User: A loop tyrosine stands out at this site on a nuclease from Rufibacter. How does the starting minibinder sit against it?

Target sequence: MEDILSKLEEAAQGLWVMSETDAALEVVNIGAVYQNGFSAEILVQLLELPSSKPVEIQEVTYFFRNMTSVREGASEEKVLEAKRFQELVELLSSQLKDVKAYRVGQTRIDAYLLGWTSDGQLAGLKTQLVET

Starting binder: QSLLDILKEILEIQAQILEKRGMSGVEEVELVLKNAGSNEKLYIIDAFQIAVDIGASSEAQAAAEALFDAKDEKDKKKYAEELKQALKRDLNN

Predicted structure:
Amino acid sequence: MEDILSKLEEAAQGLWVMSETDAALEVVNIGAVYQNGFSAEILVQLLELPSSKPVEIQEVTYFFRNMTSVREGASEEKVLEAKRFQELVELLSSQLKDVKAYRVGQTRIDAYLLGWTSDGQLAGLKTQLVET
Amino acid sequence: QSLLDILKEILEIQAQILEKRGMSGVEEVELVLKNAGSNEKLYIIDAFQIAVDIGASSEAQAAAEALFDAKDEKDKKKYAEELKQALKRDLNN
């Protein structure tokens, strides 16, 4: 089995994060970032965005809360999709240190699911949301 | 002589300060040195974060902030050299 980024890519393939638009999940590697004292402000700087850009931080389980649950009577397809999201959350949480969801922007949100790999890289997944 | 070489020296000095003072973070700095490659932006941001974390002297933190804010290569190299020298003084004290 390949490294964590390859595992994330395979686990996320064909999954769509639904909001007012649908978006795929893409692997992202920010690079070797000193973990102690990391903050949303540092992320904004790494992304070369204005310091005033808003960021909301969420636990990854909360970010995916509506994608990992199903109602009774849900179609087999929806059950399997929710299971894939549950496995994705487990992979993110087990393989990345201090993983969080960083929701950058308002209305049109770039969501970064990031933590540290064992070799010190800030990495994970990126998707997009539209929320009005 | 390159900006990248100066930046790597800065992180090496910071690791030495952390180690000499018995502080955590040496392994994290070593991972940055091993894995940041040639990405100068990562080194600059990491150098600033580490300077704050170690509680470097006011001279070192000011130089790190100036380096962090610098826009062109000439200023980056100037402030990186200033940071390096300030950290050398911090290490010896």
């Amino acid at each position: 089995m390949e490294d964590i980024l390859s595992k994330l890519e395979e686990a996320a393939q064909g999954l769509w994060v639904m909001s007012e638009t649908d978006a795929a999940l893409e692997v992202v590697n920010i690079g070797a970032v000193y973990q102690n004292g990391f903050s949303a402000e540092i992320l904004v700087q790494l992304l070369e965005l204005p310091s005033s850009k808003p960021v909301e931080i969420q636990e990854v389980t909360y970010f995916f809360r509506n994608m990992t649950s199903v109602r009774e009577g849900a179609s087999e397809e929806k059950v399997l999709e929710a299971k894939r999201f549950q496995e994705l959350v487990e992979l993110l949480s087990s393989q990345l240190k201090d993983v969080k969801a960083y929701r950058v922007g308002q209305t049109r949100i770039d969501a970064y699911l990031l933590g540290w790999t064992s070799d010190g890289q800030l990495a994970g997944l990126k998707t997009q949301l539209v929320e009005t | 002589q390159s900006l990248l070489d100066i930046l790597k020296e800065i992180l090496e000095i910071q690791a030495q300060i952390l180690e000499k003072r018995g502080m955590s973070g040496v392994e994290e700095v070593e991972l940055v040195l091993k894995n940041a490659g040639s990405n100068e932006k990562l080194y600059i941001i990491d150098a600033f974060q580490i300077a704050v974390d170690i509680g470097a002297s006011s001279e070192a933190q000011a130089a790190a902030e100036a380096l962090f804010d610098a826009k062109d290569e000439k200023d980056k190299k100037k402030y990186a050299e200033e940071l390096k020298q300030a950290l050398k003084r911090d290490l010896n004290n």

Expert: Every structure and binding effect here is computed, not measured. That tyrosine, target Tyr34, is surrounded by Glu28 and Val29 from binder helix 2 and by Asp46, Gln49, Ile50 and Asp53 from helix 3. Binder helices 3 and 4 also meet the target helix bearing Glu41, Ile42, Gln45 and Leu46.

User: In the first trial, how does the binder mutation p.Leu42Phe rank against the start?

Expert: Below it in predicted binding, so the start remains the current lead. Leu42, on helix 3, rests against target Gly31. Phenylalanine also reaches target Ile30, Val33 and Leu46, but binder Gln49 loses its hydrogen bond to the target Tyr34 backbone. Accommodating the ring may shift the helix.

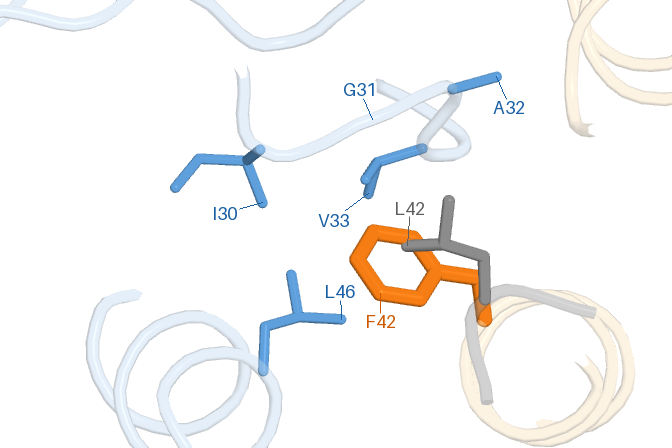
The mutation p.Leu42Phe, with the old side chain gray, the new one orange, and target residues including Gly31, Val33 and Leu46 blue. Here and below, any dashes link polar atoms that lie close in one sampled model; only those that persist from model to model count as bonds in the text.

User: What consequence does p.Asn35His have for binding?

Expert: Essentially none is predicted, and Asn35 stays. This helix 2 residue hydrogen-bonds to the backbone of target Asp119. Histidine leans against that residue instead, apparently an even trade.

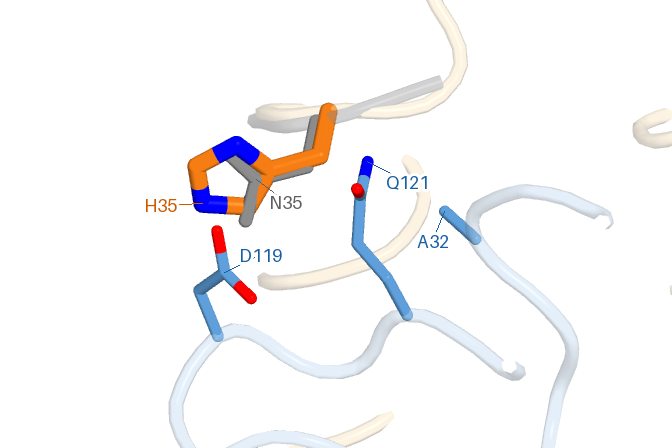
The mutation p.Asn35His beside target Ala32, Asp119 and Gln121.

User: Does p.Asp46Phe weaken binding?

Expert: Yes, severely in the prediction, so it is dropped. Asp46, on helix 3, lies against target Val33 and Tyr34 and hydrogen-bonds to the Tyr34 backbone. With phenylalanine, no reliable bound arrangement emerges, perhaps because the ring has no room so near the target's main chain.

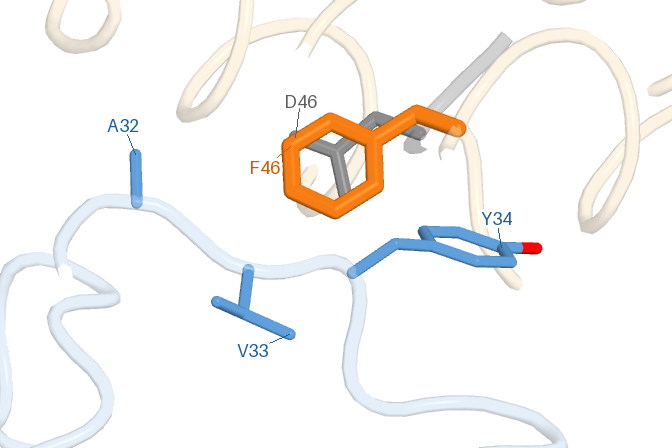
The mutation p.Asp46Phe with target Ala32, Val33 and Tyr34.

User: Is p.Ile50Tyr likely to reinforce the interaction?

Expert: No, it is expected to undermine it badly, and Ile50 stays. This helix 3 isoleucine gives target Tyr34 a compact, nonpolar surface to rest on. The tyrosine variant cannot be placed with confidence, so crowding is only a plausible explanation.

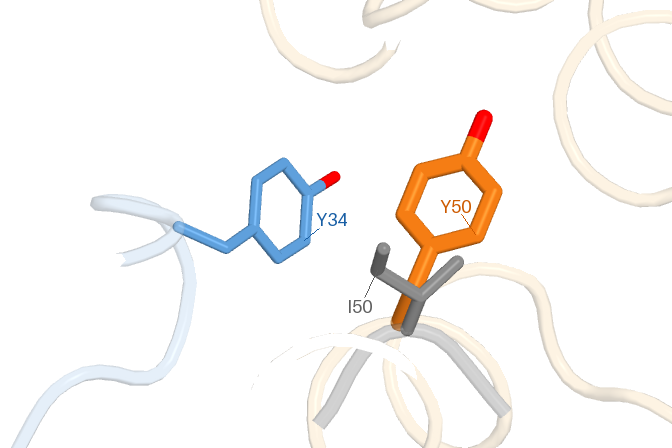
The mutation p.Ile50Tyr next to target Tyr34.

User: With p.Glu65Arg swapped in, does the binder hold on any differently?

Expert: Yes, it is predicted to hold on better, and this becomes the current lead. Glu65, on helix 4, has no lasting contact with the target, whereas arginine forms a salt bridge with target Glu41. Turning a like charge into an opposite one probably accounts for the gain.

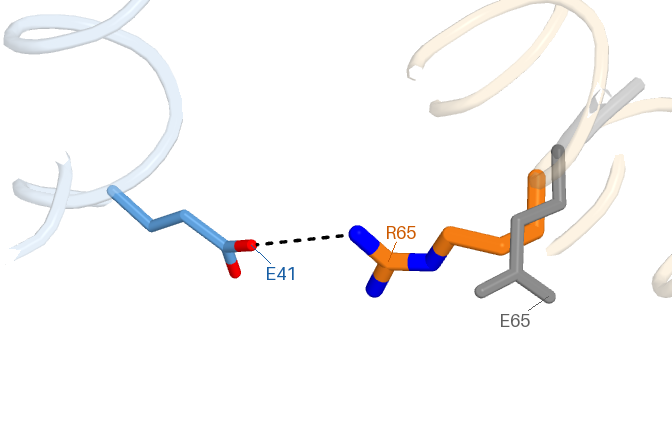
The mutation p.Glu65Arg with target Glu41.

User: Where does p.Gln49Tyr rank against the current lead?

Expert: Far below it in computed binding, so Gln49 stays. From helix 3, glutamine hydrogen-bonds to the target Tyr34 backbone and touches target Ile42, linking the loop and helix of the site. Tyrosine yields no trustworthy complex. Its rigid ring presumably cannot reproduce the fit of a slender amide.

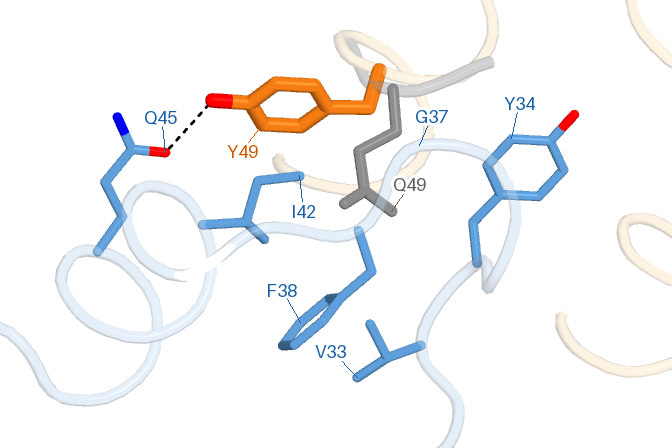
The mutation p.Gln49Tyr among target residues including Tyr34, Phe38 and Ile42.

User: What does p.Lys41Arg do to binding?

Expert: Predicted binding is about unchanged, and Lys41 is retained. In the current lead, this helix 3 lysine hydrogen-bonds to the target Leu46 backbone and forms a salt bridge with target Glu48. Arginine bonds to the target Gln45 backbone and rests against Glu48. Either long, positive side chain seems to suit this end of the target helix.

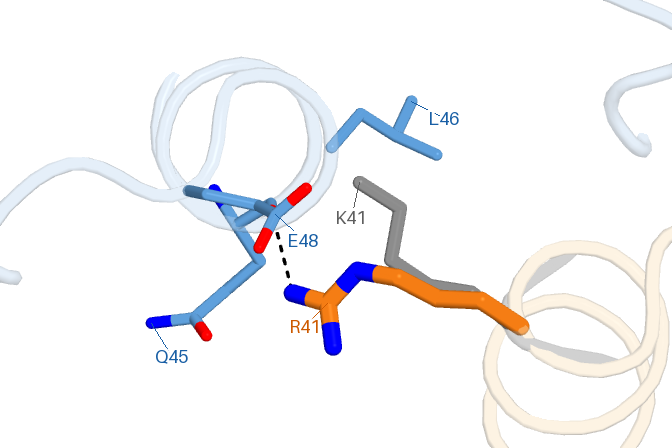
The mutation p.Lys41Arg near target Gln45, Leu46 and Glu48.

User: Does p.Ile45Val weaken binding?

Expert: No, it is predicted to strengthen it, and it joins Arg65 in the current lead. Ile45, on helix 3, touches target Ile42, Gln45 and Leu46, while valine keeps only Ile42 and Leu46. Elsewhere, binder Gln49 gains a hydrogen bond to the target Phe38 backbone. Binder Phe68 now touches target Glu41 and bonds through its own backbone to target Gln45. Removing one carbon may let the surrounding surfaces settle closer.

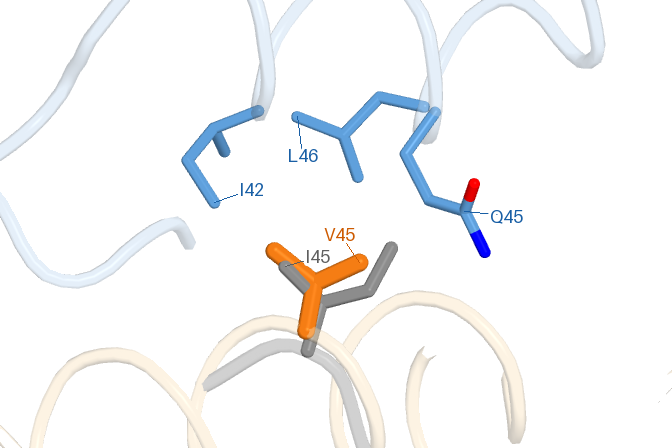
The mutation p.Ile45Val with target Ile42, Gln45 and Leu46.

User: Is the interaction likely to be reinforced by p.Asn35Arg?

Expert: No, the modelled interaction is greatly undermined, so Asn35 stays. Arginine gives up the hydrogen bond to the target Asp119 backbone and lies against target Ala32. Binder Leu42 and Asp46 lose touch with target Gly31 and Val33, respectively, and binder Gln49 loses its bond to target Phe38. Since histidine also lacks the Asp119 bond and is tolerated, this wider disturbance is the likelier cause.

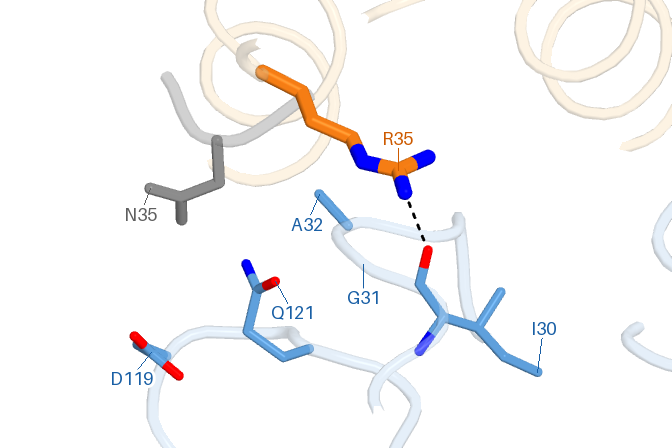
The mutation p.Asn35Arg among target residues including Gly31, Ala32 and Asp119.

User: If we swap in p.Asp53Gln, does the hold change?

Expert: Yes, the predicted hold loosens, and Asp53 stays. This helix 3 aspartate hydrogen-bonds to target Tyr34 and Asn36. Glutamine still touches both but loses the bond to Asn36, while binder Leu42 gains contact with target Ala32. The short carboxylate seems better shaped to bridge these loop residues.

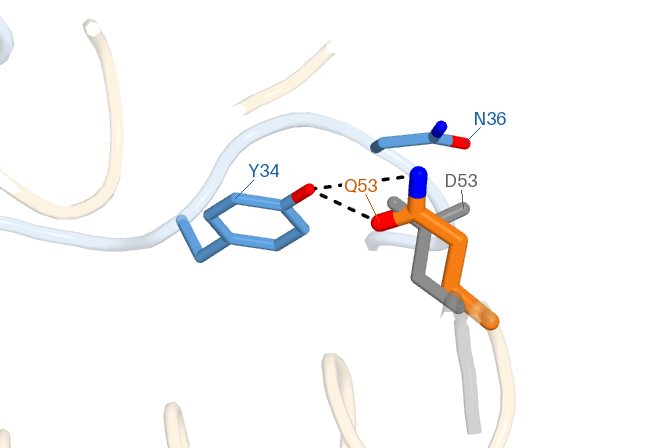
The mutation p.Asp53Gln beside target Tyr34 and Asn36.

User: How should p.Phe48Arg be ranked?

Expert: Below the current lead, by prediction, so Phe48 stays. Its ring, on helix 3, covers target Ile42, whereas arginine finds no stable partner on the target. Binder Gln49 also loses its bonds to the target Tyr34 and Phe38 backbones, and binder Phe68 parts from target Glu41. The hydrophobic contact may brace its neighbours.

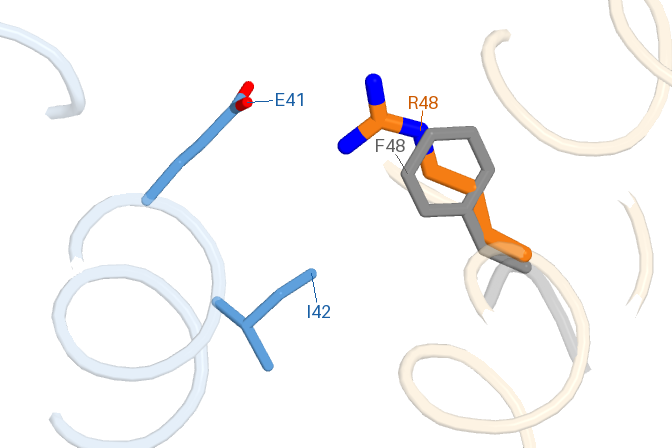
The mutation p.Phe48Arg with target Glu41 and Ile42.

User: What follows for binding from p.Glu28Gly?

Expert: Computed binding becomes stronger, and the mutation is carried forward. Glu28, on helix 2, lies against target Tyr34, which glycine hardly reaches. The contacts do not explain the gain, though shedding a negative charge might help against an acidic target.

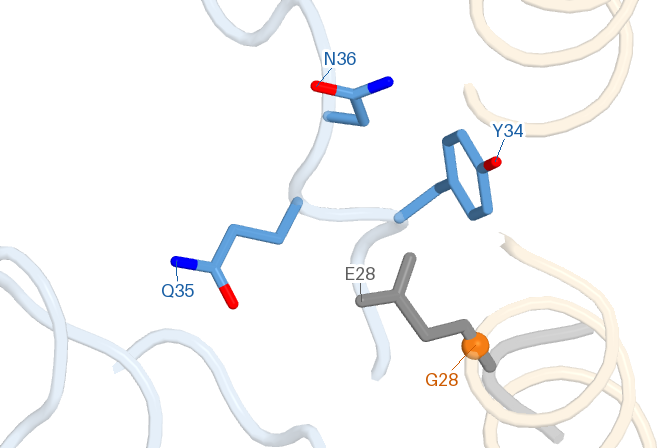
The mutation p.Glu28Gly near target Tyr34, Gln35 and Asn36.

User: Is binding weakened by p.Asp46Ala?

Expert: No, it is predicted to strengthen, and Ala46 enters the current lead. Alanine only grazes target Tyr34, giving up aspartate's bond to that backbone and its contact with target Val33. Binder Gln49 now nestles against Tyr34 and bonds to the backbone of target Asn36 in place of Phe38. Together with the phenylalanine trial, this suggests a tight spot, where aspartate's hydrogen bond may not repay the cost of burying its charge.

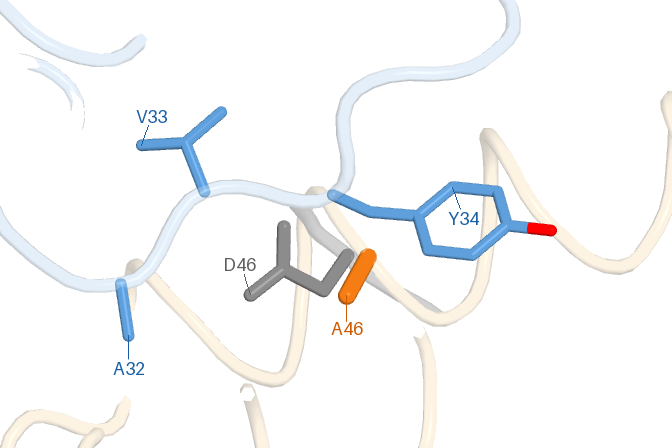
The mutation p.Asp46Ala with target Ala32, Val33 and Tyr34.

User: Is p.Leu42Gln likely to reinforce the interaction?

Expert: No, it is expected to leave it much as it is, so Leu42 stays. Leucine touches Gly31 and Ala32 on a target strand. Glutamine keeps the Gly31 contact and hydrogen-bonds to the Ala32 backbone, while binder Lys41 loses the bond it makes in the current lead to the target Gln45 backbone. Gain and loss may cancel.

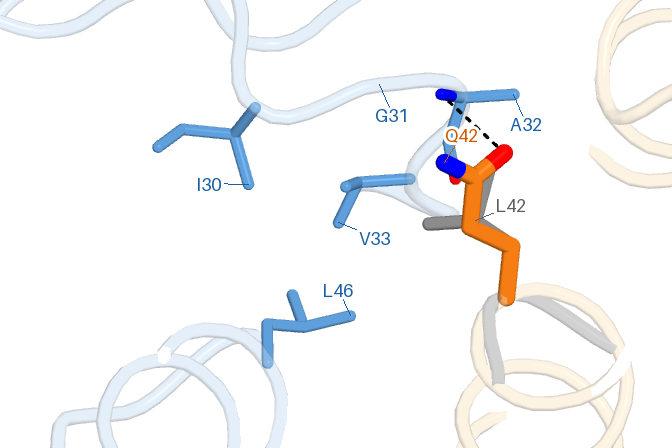
The mutation p.Leu42Gln among target residues including Ile30, Gly31 and Ala32.

User: Does the binder hold on differently with p.Lys41Tyr?

Expert: Yes, its modelled grip weakens, and Lys41 stays. Tyrosine still touches target Glu48 but lacks lysine's salt bridge to it, its bond to the target Gln45 backbone and its contact with target Leu46. Arginine is tolerated without a salt bridge, so what matters may be a flexible, positive side chain that reaches the backbone.

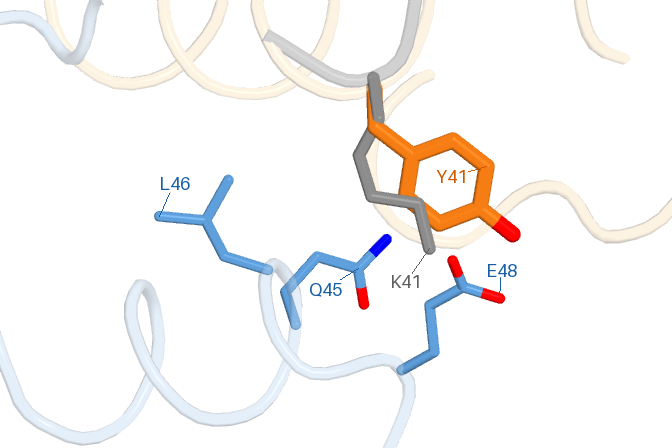
The mutation p.Lys41Tyr near target Gln45, Leu46 and Glu48.

User: Where does p.Glu19Lys rank?

Expert: About level with the current lead in predicted binding, and it is not kept. Neither glutamate nor lysine makes lasting target contact from this helix 1 position, which probably explains why reversing the charge matters so little.

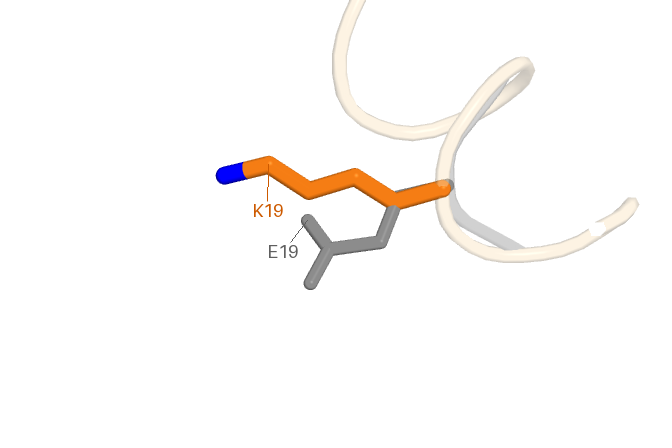
The mutation p.Glu19Lys, with no target residue close enough to draw.

User: What consequence does p.Leu42His have?

Expert: No appreciable change in binding is predicted, so Leu42 stays. Where leucine touches target Gly31 and Ala32, histidine touches target Ile30, Gly31 and Leu46 and hydrogen-bonds to the Ile30 and Ala32 backbones. Binder Lys41 exchanges its bond to target Gln45 for simple contact. Bonding to the strand may be why this ring is tolerated and phenylalanine is not, although the two are tried in different leads.

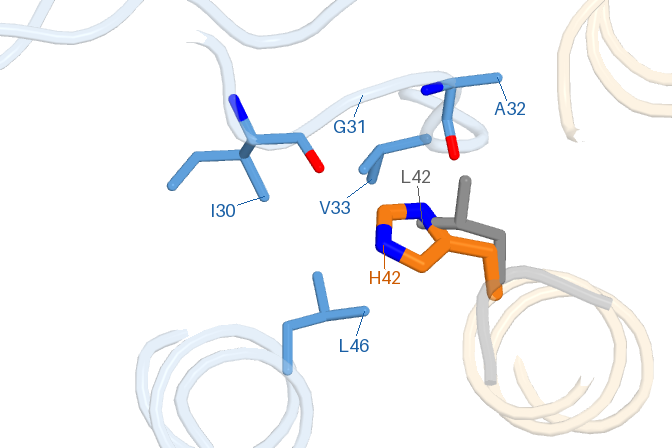
The mutation p.Leu42His among target residues including Ile30, Ala32 and Leu46.

User: Which design is best overall?

Expert: The one combining p.Glu28Gly, p.Ile45Val, p.Asp46Ala and p.Glu65Arg. Its predicted binding is far better than the start's, and its interface is modelled with confidence.

Final binder: QSLLDILKEILEIQAQILEKRGMSGVEGVELVLKNAGSNEKLYIVAAFQIAVDIGASSEAQAAARALFDAKDEKDKKKYAEELKQALKRDLNN

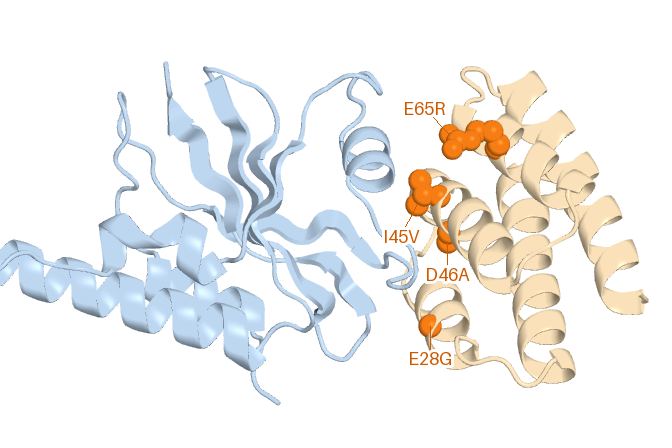
The whole final complex, with the target pale blue, the binder pale orange and the side chains that differ from the start as orange spheres.

User: What does this target want from a binder?

Expert: The predictions favor a nonpolar cradle for target Tyr34, made by binder Val29, Val32 and Ile50, with binder Gln49 and Asp53 hydrogen-bonding to target Tyr34 and Asn36. Nearby, they prefer small, uncharged residues at binder positions 28 and 46.

Along the target helix, they favor compact Val45 and aromatic Phe48 and Phe68 from the binder around target Ile42. Positive binder residues flank this patch, Arg65 facing target Glu41 and Lys41 facing target Glu48. Binder position 42 accepts leucine, glutamine or histidine, and position 35 accepts asparagine or histidine.

The predictions argue most strongly against large aromatics at binder positions 46, 49 and 50 and arginine at 35. They also disfavor tyrosine at 41, phenylalanine at 42, arginine at 48 and glutamine at 53. Overall, they favor side chains that let their neighbours fit, even when those side chains touch less of the target themselves.